The target is an SPX domain-containing protein from Chloriridovirus.

Target sequence: MNNSSYKKDSLFFTYSLNPNFIEENELESKLDMLYHKYEQLQLLYYSMYIESFSNLDLSDRSITYIHLYNNFKCVCRLLNQIKNLVNTNQKTPMLGVNEIKLLIGYSDIKNFLDKNDLYPIIESNYS

Starting nanobody, numbered sequentially along the chain: EVQLVESGGGVVQPGGSLRLSCVASRIIPRLELVAWYRQTPGNQRDWLATIALDDLKMYADSVKGRFTVSRDNAKNTVYLQMNSLRPEDTALYYCRDLKNKYWGQGTLVTVSS

Structure prediction before any mutation:
Amino acid sequence: MNNSSYKKDSLFFTYSLNPNFIEENELESKLDMLYHKYEQLQLLYYSMYIESFSNLDLSDRSITYIHLYNNFKCVCRLLNQIKNLVNTNQKTPMLGVNEIKLLIGYSDIKNFLDKNDLYPIIESNYS
Amino acid sequence: EVQLVESGGGVVQPGGSLRLSCVASRIIPRLELVAWYRQTPGNQRDWLATIALDDLKMYADSVKGRFTVSRDNAKNTVYLQMNSLRPEDTALYYCRDLKNKYWGQGTLVTVSS
């Protein structure tokens, strides 16, 4: 039984552009390259998940494959939200802490966000 | 029009090597995610290996260490290098574009003493 049910609030985050942001010419191109990489990973692990039901070499790994597929699917969705931010200057939808941790858990994504001063801002600051 | 063409199959002795090629037509301007399969009569196709655009590679345990997948993006081609071939590797070998879901027509590999 979990006695930690007294959580006060869940933290939510958004990405938005700084008013002084100066867009680099290759920003969208770099973001498209990141998106394509993680889209391929998503498709790879979905294909491995499907194969795990008919291939004895893979049958004991199906849970790992679907977990990785779901993670990369989420990364692709988040990168697309960052792309929409860059293209439209509209802040992203609200993101939970686990989505932020997932996104910055990949070093190439974290480095891209850091280089372009794209940091999550706590939504509770906008009350 | 045929979208994927496998080639390089043939007859080899046990312990020999072959390199298979999977070439995309211009309807597929860039192969991104490609898998190799093989099939013997009366059986389902068995997955062997997959290669993504950034050289991410995965192999079935039955071929790991003997088979290597690679790509040449300038030629829009994916390769399967098969070493230390055994009679049980005798099969019809297929490539598949996993993104666009195209199959090739297959190339036959026969390993016999």

Every structure and outcome described here comes from computation, and none reflects a measured affinity.

The first candidate makes the change T50S in the nanobody's CDR2 and scores below the starting design. Serine keeps threonine's hydroxyl but lacks its methyl group. Neither design has a reliably modelled position on the target, so the decline cannot be traced to a lost contact. The starting design remains the running best.

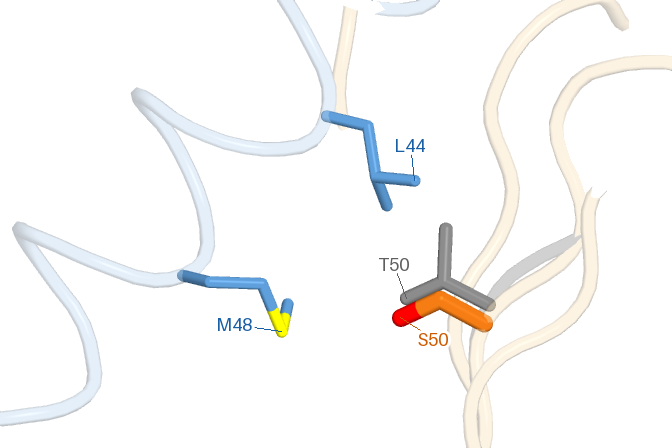
Close-up of T50S with target residues L44 and M48, showing the old side chain in gray, the new one in orange and the target's residues in blue. The close-ups each come from a single predicted structure, whose polar contacts are dashed; the discussion ignores those that don't recur across predictions.

E32Y, in CDR1, makes little difference to predicted binding. An aromatic ring replaces a negatively charged side chain, but the nanobody's placement is uncertain with either. The change is not kept.

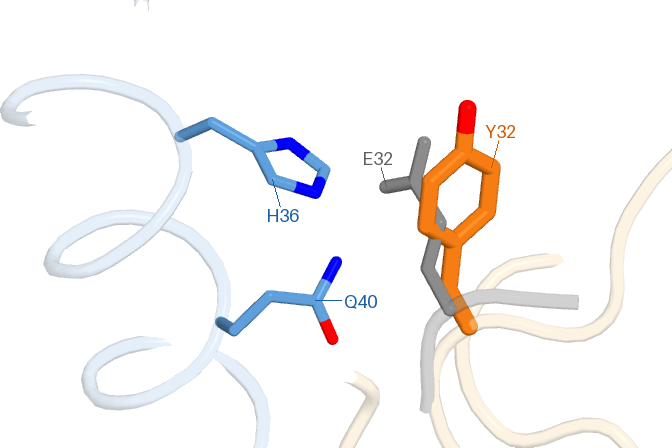
Close-up of E32Y with target residues H36 and Q40.

The candidate with L98E is a poorer predicted binder than the running best. This change puts a charge where CDR3 had a hydrophobic side chain. Burying a carboxylate is generally costly, though without a dependable model of either complex that explanation is conjecture.

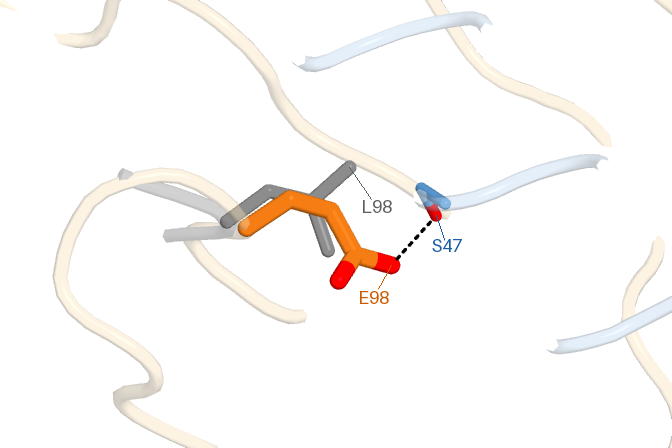
Close-up of L98E with target residue S47.

L56Y/L98I is predicted to be harmful. It enlarges a CDR2 side chain and moves the branch point of a CDR3 side chain closer to the backbone. The binding arrangement is still unresolved, and the two effects cannot be separated.

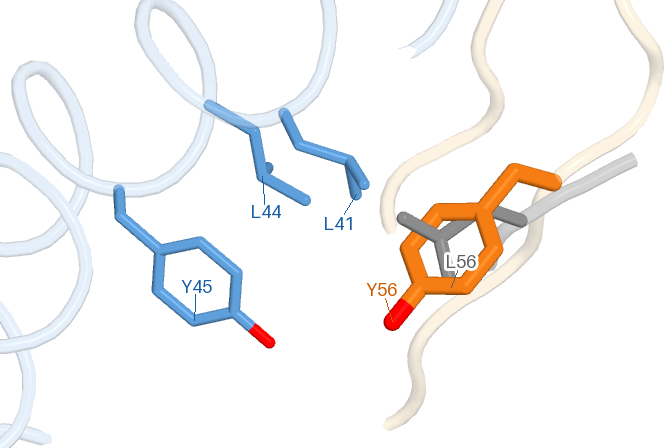
Close-up of L56Y with target residues L41, L44 and Y45.

M58F/L98V also scores below the running best. A rigid ring replaces a flexible methionine in CDR2, while the CDR3 leucine shrinks to valine, and no trustworthy contacts emerge. All three candidates that replace nanobody L98 have fared worse, which suggests that leucine suits the position, although two of them carry a second change.

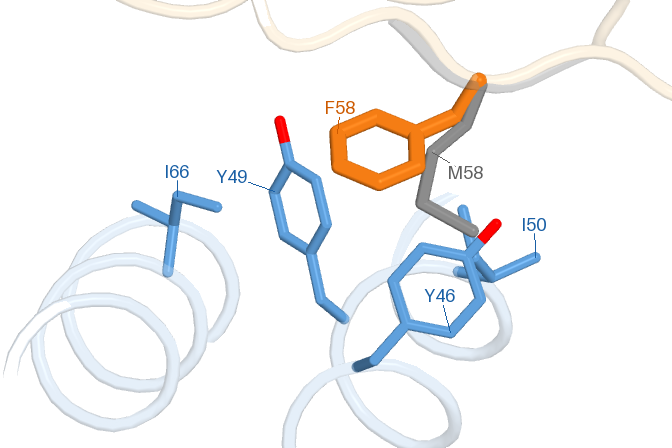
Close-up of M58F with target residues Y46, Y49, I50 and I66, the old binder laid onto the new pose.

With L56N in CDR2, the nanobody is a better predicted binder. The model now places it on the target with some confidence, and the new asparagine lightly contacts target L41 and L44. Such slight contact with two leucines hardly explains the gain. A small polar residue may instead favor a useful shape of the loop. This candidate becomes the running best.

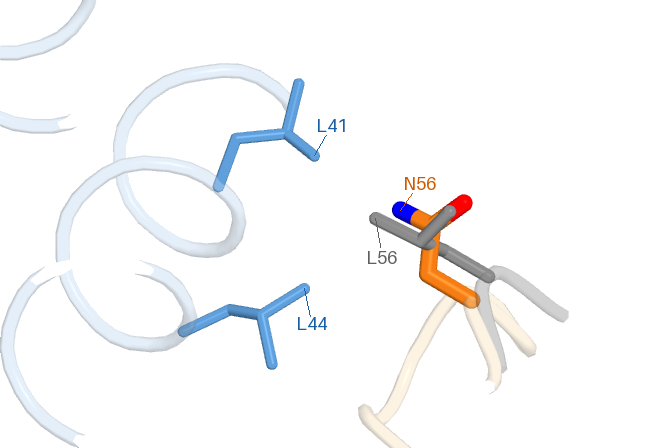
Close-up of L56N with target residues L41 and L44.

A52L scores far below the new running best. The CDR2 alanine has no consistent contact with the target, and with leucine in its place the complex is no longer reliably predicted. The added bulk may be hard to accommodate in the loop as it stands, but the contacts do not show why.

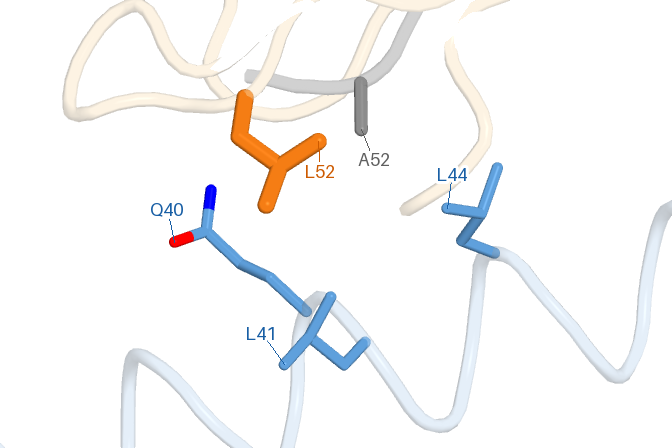
Close-up of A52L with target residues Q40, L41 and L44.

Y59F, also in CDR2, is predicted to be harmless but brings no clear gain. Tyrosine and phenylalanine each just brush target R61, so the tyrosine hydroxyl appears to contribute little. The running best keeps its tyrosine.

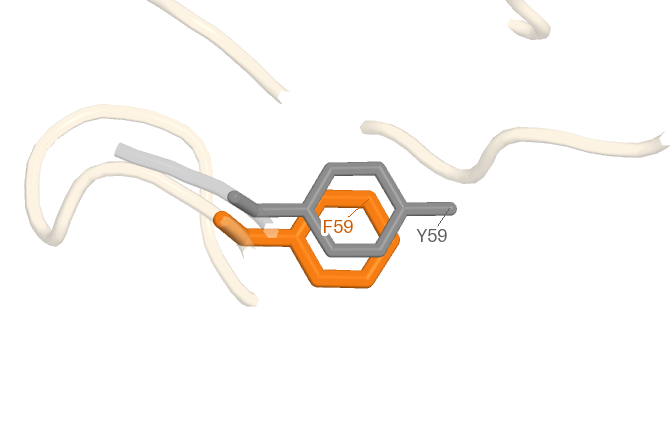
Close-up of Y59F, with no target residue near enough to be drawn.

The candidate carrying L53A/Y59N is a much poorer predicted binder. In the running best, nanobody L53 grazes target H36 and Q40, and nanobody Y59 grazes target R61. Shrinking both CDR2 side chains leaves no well-defined complex. The large drop from such light contacts could reflect lost support for the loop, and it cannot be assigned to either change alone.

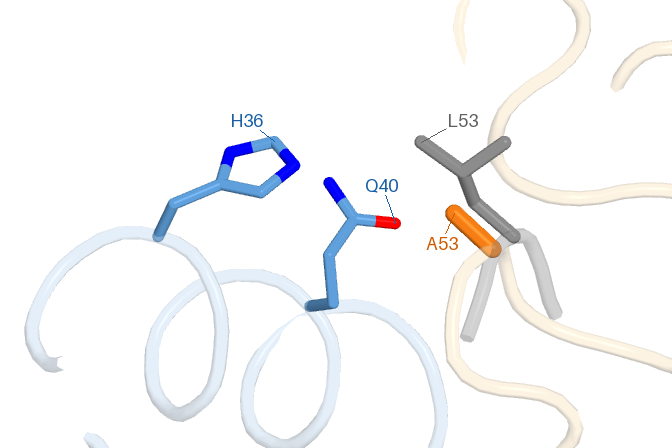
Close-up of L53A with target residues H36 and Q40.

E32G is predicted to be very harmful. The CDR1 glutamate forms a hydrogen bond with target Q40, whereas the glycine variant has no dependable placement. Glycine removes the bonding side chain and also loosens the backbone, and either could matter. The earlier indifference to tyrosine says little here, since that comparison involved two unresolved complexes.

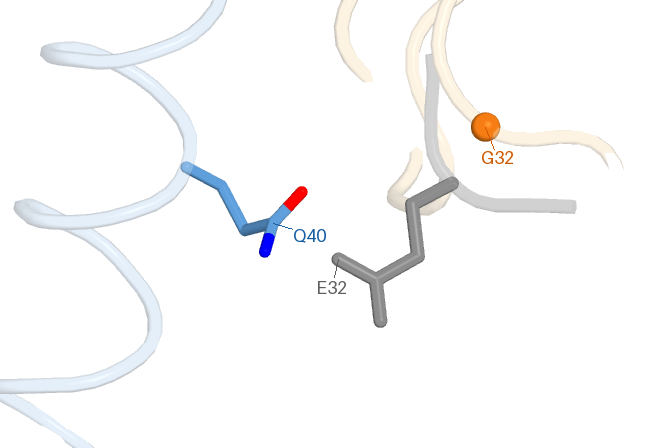
Close-up of E32G with target residue Q40.

L53N scores above the running best. Where leucine only skimmed target H36 and Q40, asparagine forms a hydrogen bond with Q40. The neighboring nanobody A52 now rests against Q40 too and bonds to it through the backbone, while the bond from nanobody E32 disappears. A glutamine amide can both donate and accept hydrogen bonds, so a polar partner in CDR2 plausibly suits it better than a leucine. The running best now carries L53N/L56N.

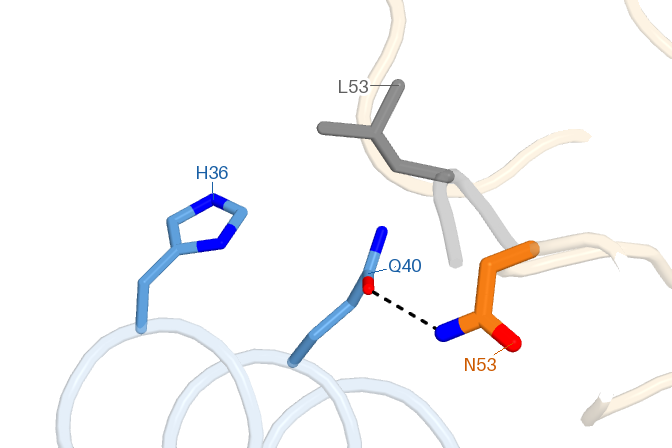
Close-up of L53N with target residues H36 and Q40.

Adding A52L/Y59F gives a far poorer predicted binder. Beforehand, nanobody A52 has its close contact and backbone bond with target Q40, and nanobody Y59 lies at the edge of target R61. Afterward the model cannot settle on an arrangement. The earlier single changes cast suspicion on A52L, but this pair does not isolate it.

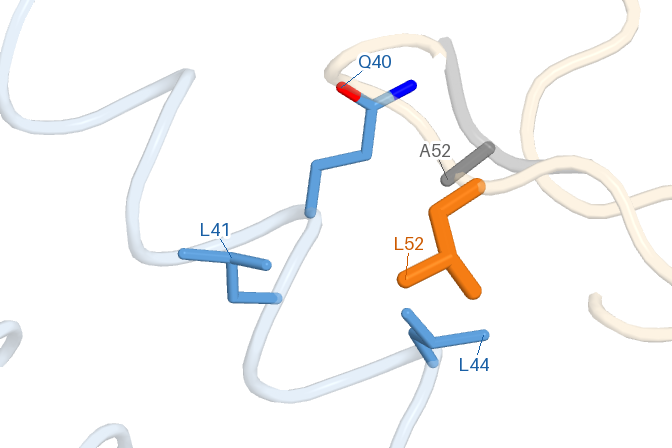
Close-up of A52L with target residues Q40, L41 and L44, the variant laid onto the earlier design's pose.

Y59F by itself scores about level with the running best. The marginal contact with target R61 becomes a hydrogen bond from the nanobody backbone. That bond needs no tyrosine hydroxyl, and its appearance yields no evident benefit. The change is again left out.

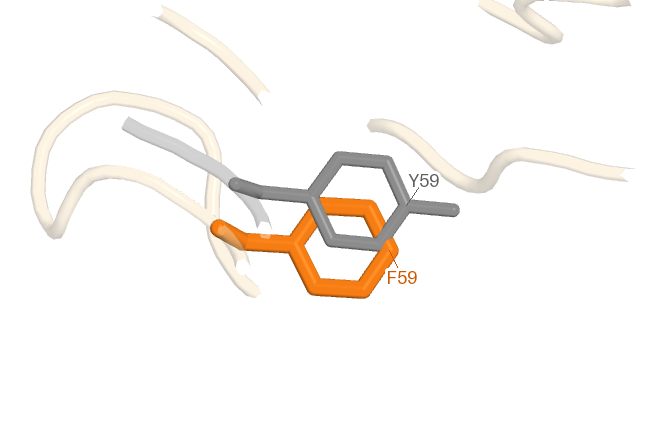
Close-up of Y59F, with no target residue within drawing range.

A52L alone, on the same running best, is predicted to be strongly harmful. The alanine's snug fit and backbone bond at target Q40 give way to an uncertain complex. This change is therefore enough to account for the decline of A52L/Y59F. With the rest of CDR2 as it is, the loop seems unable to present a leucine productively.

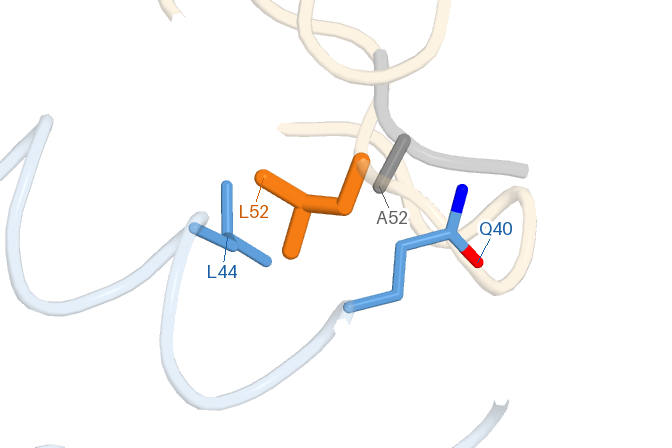
Close-up of A52L with target residues Q40 and L44, the variant laid onto the earlier design's pose.

L33R, in CDR1, scores far below the running best. The original leucine sits against target L43 and L44, and with arginine the model loses its confident placement. The likely reason is that two leucines offer nothing to compensate a charged group pulled out of water, while they make a natural partner for another hydrocarbon side chain.

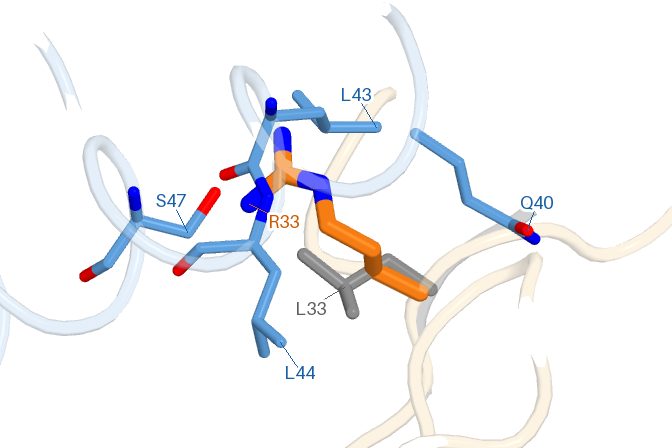
Close-up of L33R with target residues Q40, L43, L44 and S47, the variant laid onto the earlier design's pose.

The candidate with A52L/D54E is a better predicted binder than the running best. Nanobody L52 now lies against target Q40, L41 and L44, extending the alanine's contact with Q40 onto a hydrophobic surface. The hydrogen bonds to Q40 from the position 52 backbone and from nanobody N53 are lost, and the backbone of nanobody Y59 gains one to target R61. Neither aspartate nor glutamate at nanobody position 54 makes a steady contact with the target.

Because A52L alone fares so badly on the same design, D54E is what makes the difference in the presence of leucine. Its extra methylene may let CDR2 adopt a shape that seats L52, although the contacts do not establish this. D54E is never tested alone, so the gain belongs to the pair, and both changes are carried forward.

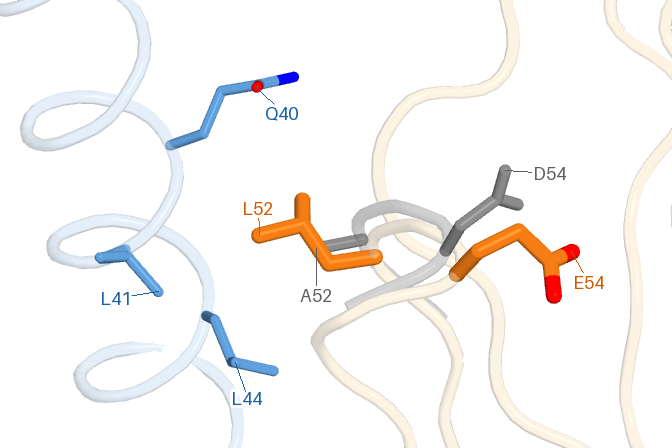
Close-up of A52L/D54E with target residues Q40, L41 and L44.

M58L leaves predicted binding essentially unchanged. The CDR2 methionine reaches across target L44, Y45, M48 and Y65, while the shorter, branched leucine retains only M48 and Y65. Hydrophobic contact with those two may be sufficient. With no clear advantage to the change, methionine stays.

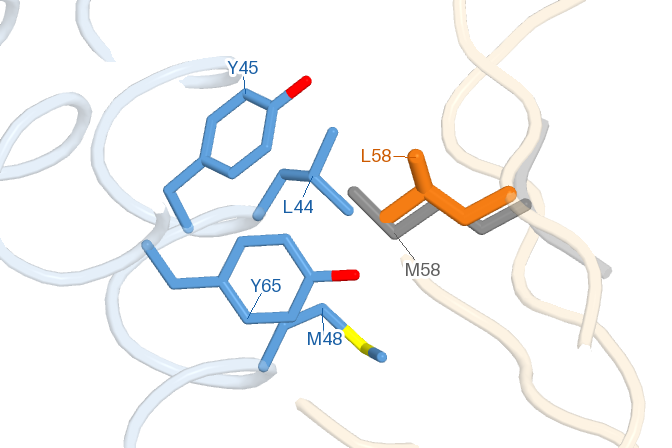
Close-up of M58L with target residues L44, Y45, M48 and Y65.

The best design overall carries A52L/L53N/D54E/L56N, all in CDR2. It scores far above the starting nanobody, though its modelled interface is only moderately confident.

Final sequence: EVQLVESGGGVVQPGGSLRLSCVASRIIPRLELVAWYRQTPGNQRDWLATILNEDNKMYADSVKGRFTVSRDNAKNTVYLQMNSLRPEDTALYYCRDLKNKYWGQGTLVTVSS

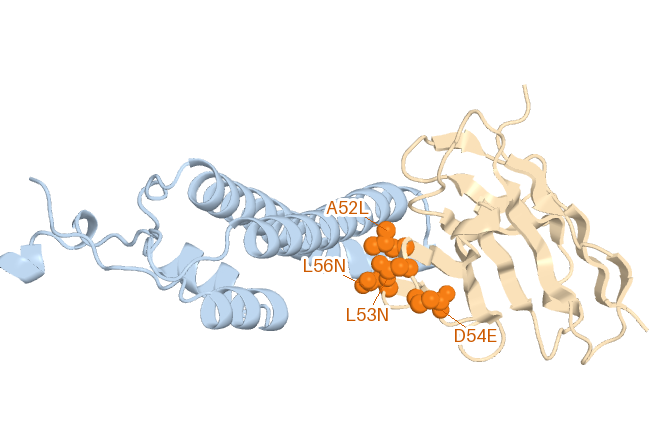
The whole final complex, with the target in pale blue, the binder in pale orange and the side chains that differ from the start as orange spheres.

On this largely helical site, the predictions favor hydrophobic cover for target L41, L43, L44, Y45, M48 and Y65. Nanobody L33, L52 and M58 supply much of it, with leucine an acceptable alternative at 58. Nanobody T50 meets target M48, and in CDR3, L98 lies against target S47 and E51 while K99 lies against L43. The CDR2 loop fares best with asparagines at 53 and 56, and with leucine at 52 when glutamate accompanies it at 54.

The modelled interface also includes contacts whose importance is untested. Target E51 takes a salt bridge from nanobody R96 and a hydrogen bond from framework Y37. Framework W47 covers target M48, N55 and L58 and bonds to N55 through its backbone, and framework A60 rests on target D57. Target R61 pairs with nanobody D61 and with the backbone at nanobody position 59, where tyrosine and phenylalanine score alike.

The predictions argue against arginine at nanobody position 33, glycine at 32, shrinking 53 and 59 together, and introducing L52 without E54. On weaker evidence, they also favor leaving nanobody T50 and L98 in place.